User: What is the target, and where does the antibody Fv sit on it?

Target: MSDSIRFSIPGPPMGKGQTRLSKGGFDFTPEHILDYENRVKNVCIEKCQQRQANYGGQVAVDITAFYAIPSSCSEKKQAEIRNGARPVKKPDLDNIAKIILDALNHVAWQDDKQVVCMVLTKKYAAVPCVSVGVHYLE

Starting Fv: VH: QVQLKESGPGLVAPSQSLSITCTVSGLSLTDYAWNWVRQPPGKGLEWLGMIFVYEFPIYNSTLKSRLSISKDNSKSQIFLKMNSLQTIDDARYYCVRGDLVTLLMEYWGQGTLVTVSA VL: QAVVTQESALTTSPGETVTLTCRSSTGAVTAGNYANWVQEKPDHLFTGLIGAISNRNPGVPARFSGSLIGDKAALTITGAQTEDEAIYFCALFSNNELVFGGGTKLTVL

Predicted complex (target, then binder):
Amino acid sequence: MSDSIRFSIPGPPMGKGQTRLSKGGFDFTPEHILDYENRVKNVCIEKCQQRQANYGGQVAVDITAFYAIPSSCSEKKQAEIRNGARPVKKPDLDNIAKIILDALNHVAWQDDKQVVCMVLTKKYAAVPCVSVGVHYLE
Amino acid sequence: QVQLKESGPGLVAPSQSLSITCTVSGLSLTDYAWNWVRQPPGKGLEWLGMIFVYEFPIYNSTLKSRLSISKDNSKSQIFLKMNSLQTIDDARYYCVRGDLVTLLMEYWGQGTLVTVSA
Amino acid sequence: QAVVTQESALTTSPGETVTLTCRSSTGAVTAGNYANWVQEKPDHLFTGLIGAISNRNPGVPARFSGSLIGDKAALTITGAQTEDEAIYFCALFSNNELVFGGGTKLTVL
Repeated sequence: MSDSIRFSIPGPPMGKGQTRLSKGGFDFTPEHILDYENRVKNVCIEKCQQRQANYGGQVAVDITAFYAIPSSCSEKKQAEIRNGARPVKKPDLDNIAKIILDALNHVAWQDDKQVVCMVLTKKYAAVPCVSVGVHYLE
Repeated sequence: QVQLKESGPGLVAPSQSLSITCTVSGLSLTDYAWNWVRQPPGKGLEWLGMIFVYEFPIYNSTLKSRLSISKDNSKSQIFLKMNSLQTIDDARYYCVRGDLVTLLMEYWGQGTLVTVSA
Repeated sequence: QAVVTQESALTTSPGETVTLTCRSSTGAVTAGNYANWVQEKPDHLFTGLIGAISNRNPGVPARFSGSLIGDKAALTITGAQTEDEAIYFCALFSNNELVFGGGTKLTVL
């Protein structure tokens, strides 16, 4: 049985898209992205108190992004959500995966090239968050 | 045939801690918002908090410093801990299964009475 | 923390339509407040009626409906029955927490 950890990042799902250049031509990450990445790191560190045996080995990751229901949505949209409709909205799953994987380098694993399998899911929930499972393989 | 049953100490000394266990039968804990609600004698309802997804609790802001909500999915149990009890905390404490999307308070336990004795 | 306000008491008769309201101190009630309605009958019998403004719990009679009316959440009982005599609590989600109102005692004469 593989060793694994699971944790949740409070707040709306966030994505990391294209690199932006600063006024001086240097790459930078906007402050709000850095803040979110630090939150992901801290939640993971609090959950994982010791380095996993497979820290440098193969890992599988699952990510479920829970999106809040819009505060002003139609009765039709609300009914669709009650019946299991998934969020068709930004941020995109690939961008969510990027911010999570970047944040977990040298935290949950050495380098995200170790991620050999990934499952990404969007769901609605009243309280938004992102659930992350890290599964250490052989 | 979902059943929720709260199990608590009944009587707690002032300034001591309360621990209540909600045992769920007939289903797994996943995909729900598990709430704790209390009702002081002769008064209305007060929401204490909920545990959402994997170990993701949220709390009544006026009580947050004294509360801890957790769960054990393998035992189908949800836990409430409250510190520094006073007589104002006399109430019947309820475990409530909530819908993850609508927050509908679908199923209520029978409640367990807690009295803070001098 | 928000203050949630309900009528303290209302009286109706069998067969009549009655509407209970729920107001927030923070402003107009919206879909983002996930208005909940809970019924309390004697000996601490609680039934969740409505969640997210209008979503009826399975098994709750169709005469119970939830809506937004003006700035408030509303619970409407269309064709009230004597067994509907109860206390009705509203709860609103605001600032990452649920807050209950003081409850409305509905009397059905």

Expert: It is a RusA family crossover junction endodeoxyribonuclease from Acetobacterium wieringae. The site spans strands and a loop carrying Ala126 and Val127, flanked by helical Lys47 and Arg82. All structures here are modelled, so every binding effect is a prediction. Numbering is sequential along each chain; antibody residues are marked heavy or light, and unmarked residues are the target's.

User: Heavy Val101 in CDR-H3 grazes Ile69, Ile81 and Tyr124, and light Asn55 in CDR-L2 hydrogen-bonds to Arg82. Does heavy V101L with light N55V strengthen binding?

Expert: Yes, predicted binding strengthens, and this becomes the template for further substitutions. Heavy Leu101 packs against those hydrophobic residues, while light Val55 rests on Arg82 without the hydrogen bond. Leucine's reach may outweigh that loss and lost light-chain contacts with Ser71 and Ile69.

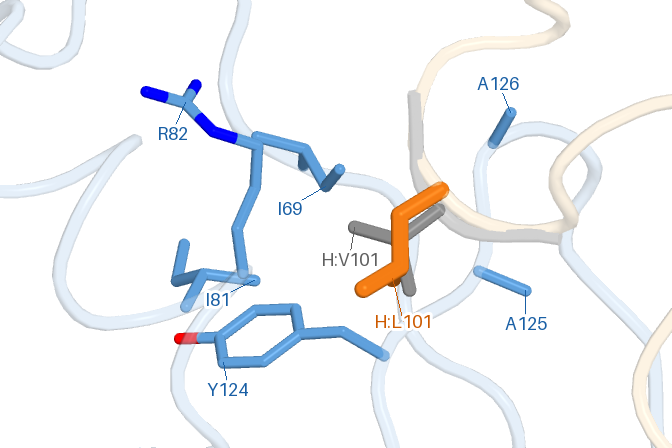
Heavy V101L beside Ile69, Ile81 and Tyr124, with the old side chain gray, the new orange and the target blue. These views use one predicted model apiece and draw its polar contacts as dashes; the text goes by what most predictions agree on, which may be fewer bonds.

User: In CDR-H2, heavy Glu55 pairs with Lys47 and heavy Phe56 covers Ser8 and Pro10. Heavy Leu101 meets the Ile69 patch, and light Tyr34 meets Ala126. Does heavy E55F/F56R/L101R with light Y34I strengthen or weaken the complex?

Expert: It weakens it greatly in the prediction, leaving no reliable pose. Removing a salt bridge while putting charges on hydrophobic surfaces is the likely cause.

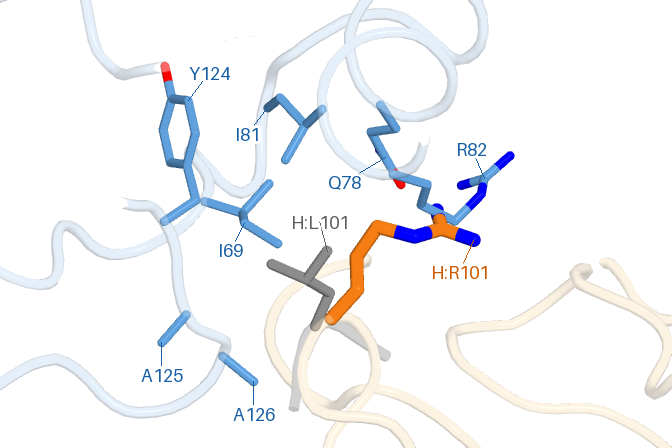
Heavy L101R overlaid on the template's pose, near Ile69, Ile81 and Tyr124.

User: Heavy Phe52 lies against Val127, and heavy Leu103 against Ala126. Would heavy F52K/L103F be preferred over the template?

Expert: No, the template is predicted to bind far better. The variant's placement is uncertain; this nonpolar loop may reject the charge, the added bulk or both.

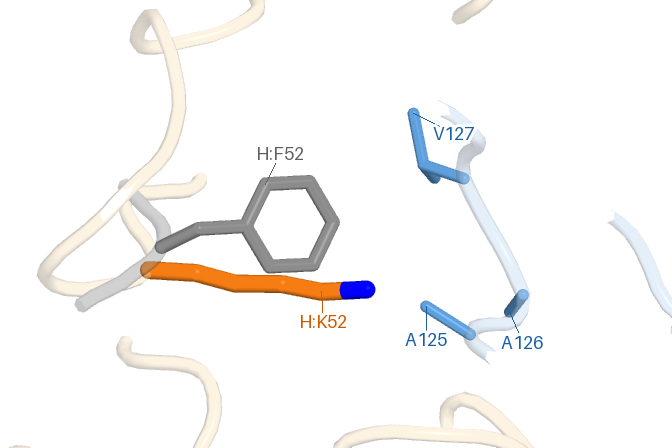
Heavy F52K overlaid on the template's pose, near Ala126 and Val127.

User: Heavy Tyr54 contacts Ser8 and Ser131, heavy Phe52 and Phe56 cover Val127 and Pro10, and light Val55 meets Arg82. How would you classify heavy F52N/Y54E/F56A with light V55T?

Expert: Strongly affinity-reducing, as modelled. Light Thr55 hydrogen-bonds to Arg82, but the new heavy residues only skim the target. Losing three rings together probably costs too much packing.

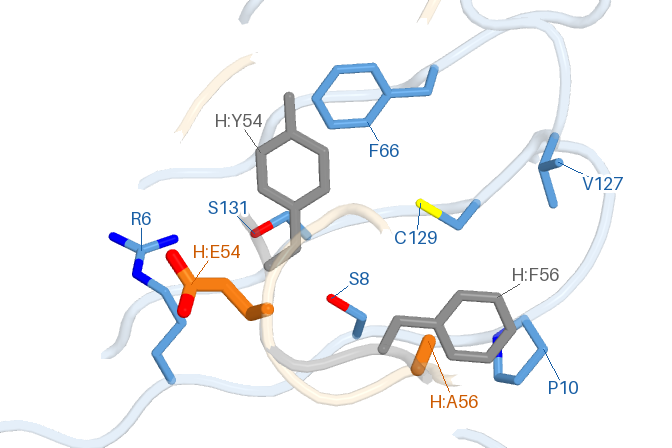
Heavy Y54E/F56A near Arg6, Ser8 and Pro10.

User: Heavy Leu100 packs against Ala125 and bonds to Ala126, while light Ala31 brushes Ser71. If these change along with the rings on Val127 and Ser131, would heavy F52P/Y54E/L100Q with light A31T lose grip?

Expert: No, its predicted grip tightens, making it the template. Heavy Pro52 still covers Val127, heavy Gln100 keeps the backbone bond to Ala126, and heavy Glu54 makes little contact. Light Thr31 gains a hydrogen bond to Ser71's backbone, which may help, though no substitution is isolated.

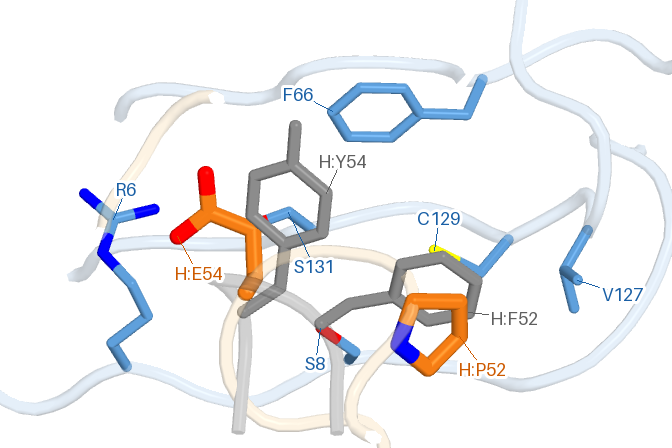
Heavy F52P/Y54E near Arg6, Val127 and Ser131.

User: Heavy Leu101 occupies the Ile69 patch, and heavy Leu103 touches Ala126. Does heavy L101F/L103W strengthen binding?

Expert: No, predicted binding gets much weaker, with no dependable pose. The rings may be too large for spaces that suit leucine.

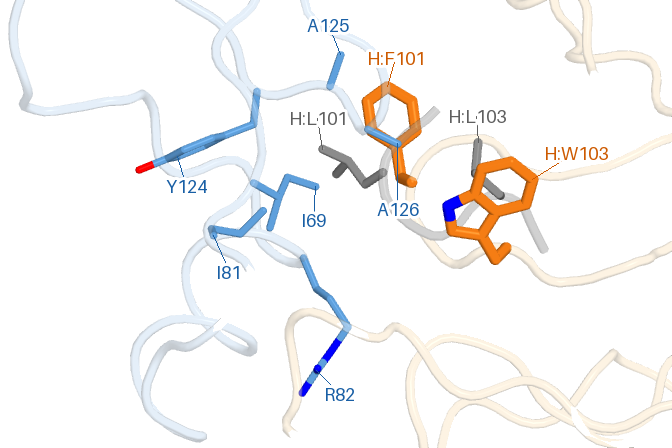
Heavy L101F/L103W near Ile69, Tyr124 and Ala126.

User: On the heavy chain, Met50, Val53, Leu101 and Thr102 respectively graze the target's Val127 and pack against its Phe66, Ile69 and Arg82. Does heavy M50Y/V53R/L101R/T102M strengthen or weaken the complex?

Expert: It sharply weakens the modelled complex, leaving the contacts unresolved. Arginines facing hydrophobic patches are plausible culprits.

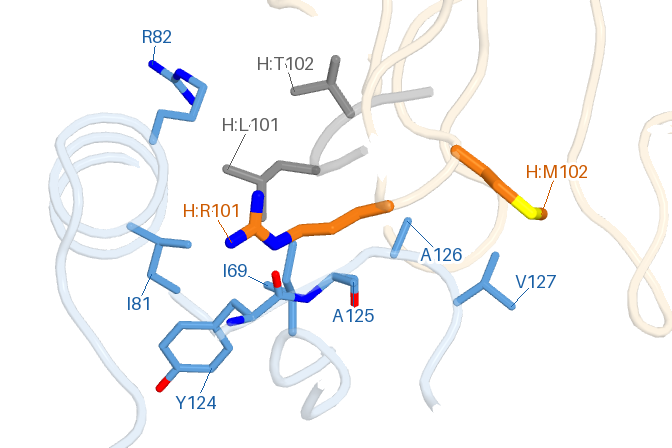
Heavy L101R/T102M overlaid on the template's pose, near Ile81, Arg82 and Tyr124.

User: Heavy Gln100 bonds to Ala126, and light Val55 leans on Arg82. Would reverting both, heavy Q100L with light V55N, be preferred?

Expert: No, the template is expected to bind better. The backbone bond persists and light Asn55 regains its hydrogen bond to Arg82, so the contacts do not explain the decline.

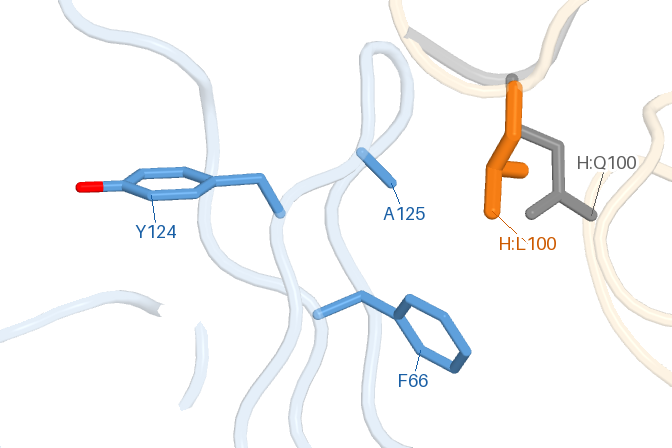
Heavy Q100L near Phe66, Tyr124 and Ala125.

User: Heavy Glu54 skims Arg6, heavy Phe56 spans Ser8, Pro10, Val127 and Cys129, and heavy Leu101 meets the Ile69 patch. How does heavy E54D/F56M/L101I classify?

Expert: Strongly affinity-reducing in the prediction, without a trustworthy pose. The substitutions look conservative, but losing the broad ring contact may matter.

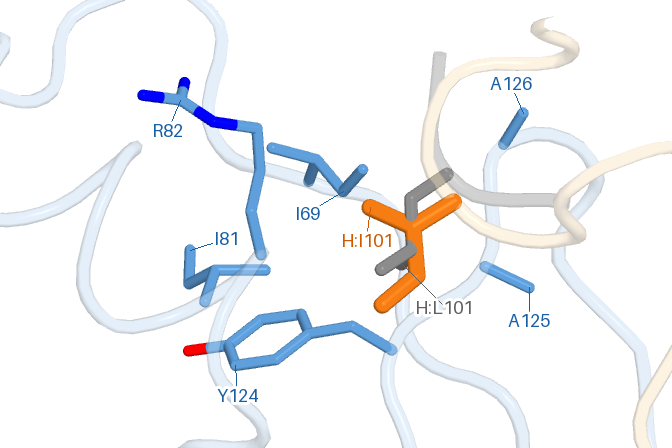
Heavy L101I near Ile69, Ile81 and Tyr124.

User: Heavy Pro52 and Phe56 share Val127, heavy Glu55 pairs with Lys47, and light Ser54 brushes Glu75. Would heavy P52M/E55W/F56D with light S54H lose grip?

Expert: Yes, its computed grip loosens. Heavy Met52 retains Val127, heavy Asp56 makes a backbone hydrogen bond with Ser8, and light His54 bonds to Glu75, but heavy Trp55 hardly engages. The new bonds apparently cannot replace the salt bridge and ring packing.

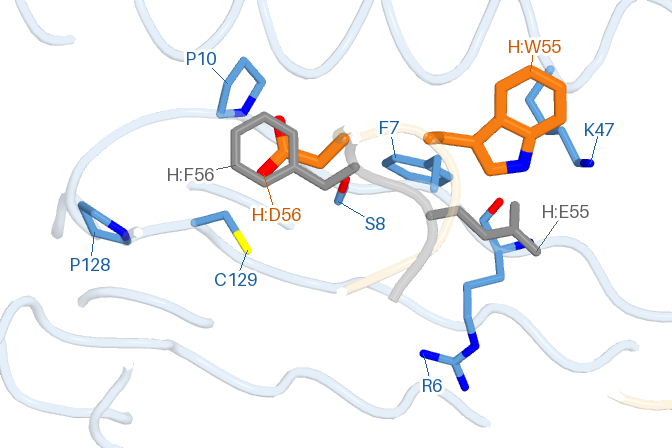
Heavy E55W/F56D near Ser8, Pro10 and Lys47.

User: Heavy Val53 packs against Phe66 and Cys129, heavy Phe56 covers Pro10, and heavy Gln100 bonds to Ala126. Does heavy V53I/F56Y/Q100E strengthen binding?

Expert: No, modelled binding gets far weaker, and no clear pose emerges. Extra bulk in snug positions or the new charge could be responsible.

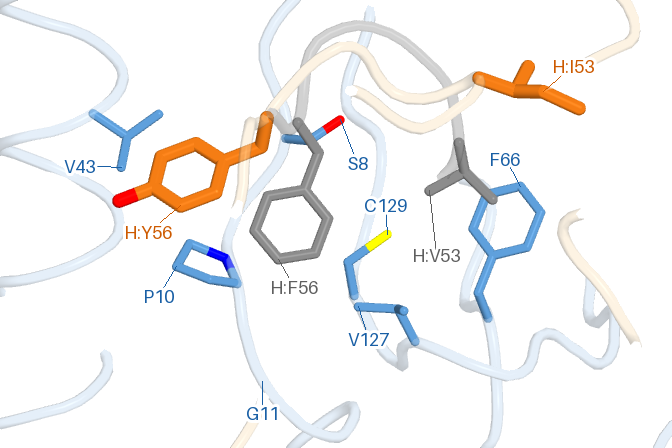
Heavy V53I/F56Y near Pro10, Phe66 and Cys129.

User: Heavy Pro52 touches Val127, heavy Glu54 skims Arg6, and light Thr31 bonds to Ser71. Does heavy P52W/E54Y with light T31A strengthen or weaken the complex?

Expert: It is predicted to weaken it. Heavy Trp52 adds Ala125 and heavy Tyr54 packs against Arg6 and Ser131, while light Ala31 touches Ser71 without bonding. That lost bond, or proline's effect on loop shape, may count for more than the added packing.

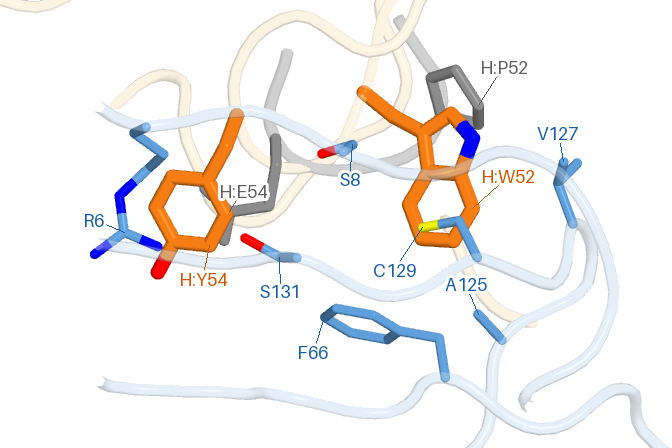
Heavy P52W/E54Y near Arg6, Ala125 and Val127.

User: Heavy Met50 grazes Val127, heavy Leu101 fills the Ile69 patch, and light Val55 meets Arg82. Would heavy M50F/L101W with light V55Q be preferred?

Expert: No, the template's predicted binding is far better. The variant cannot be placed reliably; tryptophan may overfill the patch.

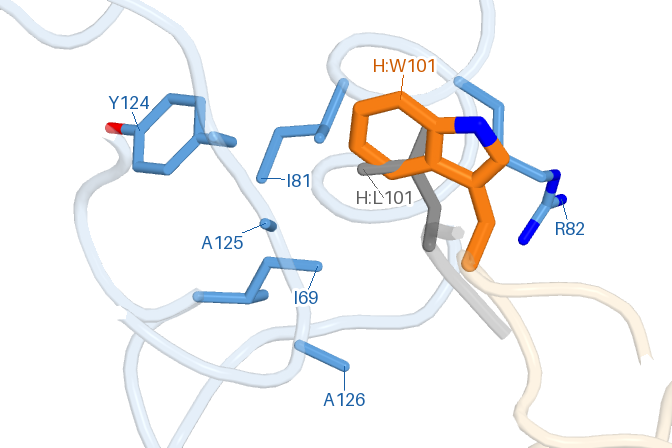
Heavy L101W near Ile69, Ile81 and Tyr124.

User: Heavy Met50 sits at Val127's edge, and light Tyr34 rests on Ala126. How would you classify heavy M50W with light Y34W?

Expert: Strongly affinity-reducing, as computed, with no settled pose. Two tryptophans could crowd the target loop or disturb heavy-light pairing.

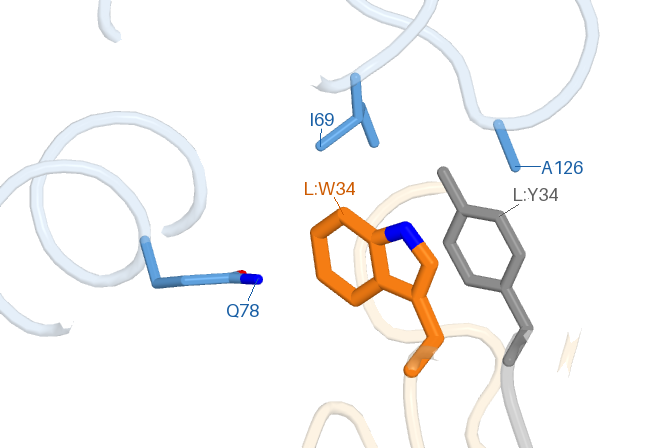
Light Y34W near Ile69, Gln78 and Ala126.

User: Heavy Pro57 has no consistent target contact, heavy Ile58 brushes Val127, and heavy Leu101 meets Ile69, Ile81 and Tyr124. Would heavy P57V/I58L/L101I lose grip?

Expert: No, its predicted grip tightens, and it becomes the template. Heavy Leu58 packs against Val127, heavy Ile101 keeps the same partners, and heavy Val57 stays clear. Better coverage of Val127 may contribute. Heavy L101I alone is thus unlikely to explain the earlier loss involving it.

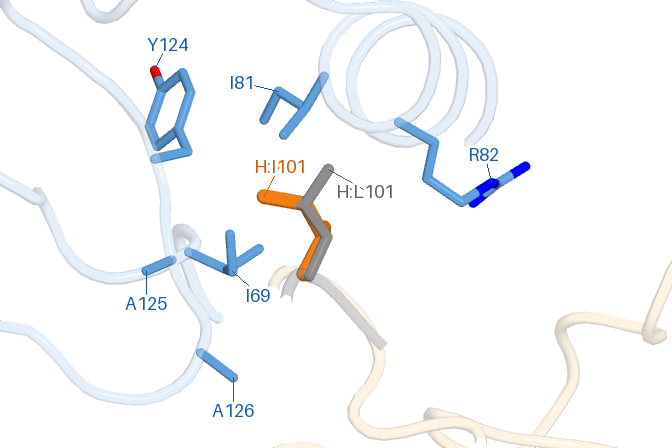
Heavy L101I beside Ile69, Ile81 and Tyr124.

User: Heavy Leu103 packs against Ala126, and light Thr31 now only grazes Ser71. Does heavy L103D with light T31S strengthen binding?

Expert: No, predicted binding gets much weaker, with no credible pose. Burying aspartate against alanine is probably costly.

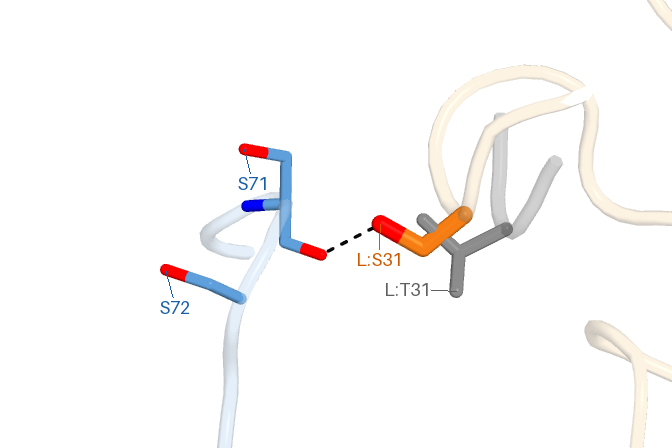
Light T31S near Ser71 and Ser72.

User: Which design is best overall?

Expert: The template carrying heavy F52P/Y54E/P57V/I58L/L100Q/V101I and light A31T/N55V. It is predicted to bind far better than the start, with moderate confidence in its interface.

Final Fv: VH: QVQLKESGPGLVAPSQSLSITCTVSGLSLTDYAWNWVRQPPGKGLEWLGMIPVEEFVLYNSTLKSRLSISKDNSKSQIFLKMNSLQTIDDARYYCVRGDQITLLMEYWGQGTLVTVSA VL: QAVVTQESALTTSPGETVTLTCRSSTGAVTTGNYANWVQEKPDHLFTGLIGAISVRNPGVPARFSGSLIGDKAALTITGAQTEDEAIYFCALFSNNELVFGGGTKLTVL

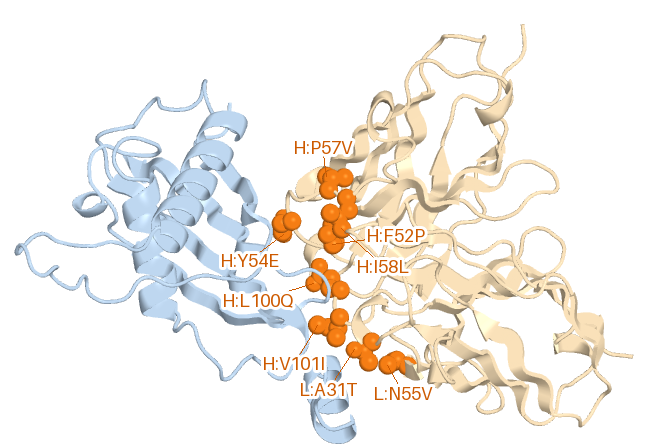
The final complex, with the target pale blue, the antibody pale orange and substituted side chains as orange spheres.

User: What does this target want from a binder?

Expert: The predictions favor medium aliphatic side chains in CDR-H3: heavy Ile101 or Leu101 against Ile69, Ile81 and Tyr124, and heavy Leu103 against Ala126. That alanine also takes a backbone bond from heavy Gln100 and packing from light Tyr34.

They favor nonpolar cover for Val127 from heavy Pro52, Phe56 and Leu58 and light Phe93, with compact heavy Val53 on Phe66. At the edges, heavy Glu55 pairs with Lys47, heavy Glu54 meets Arg6 and Ser8, and heavy Thr102 and light Val55 rest on Arg82.

Since substitutions come in groups, individual preferences are inferred. Still, the predictions argue against charges or large rings at heavy 101 and 103, aromatics at heavy 50, and replacing heavy Phe56 or the salt-bridging heavy Glu55.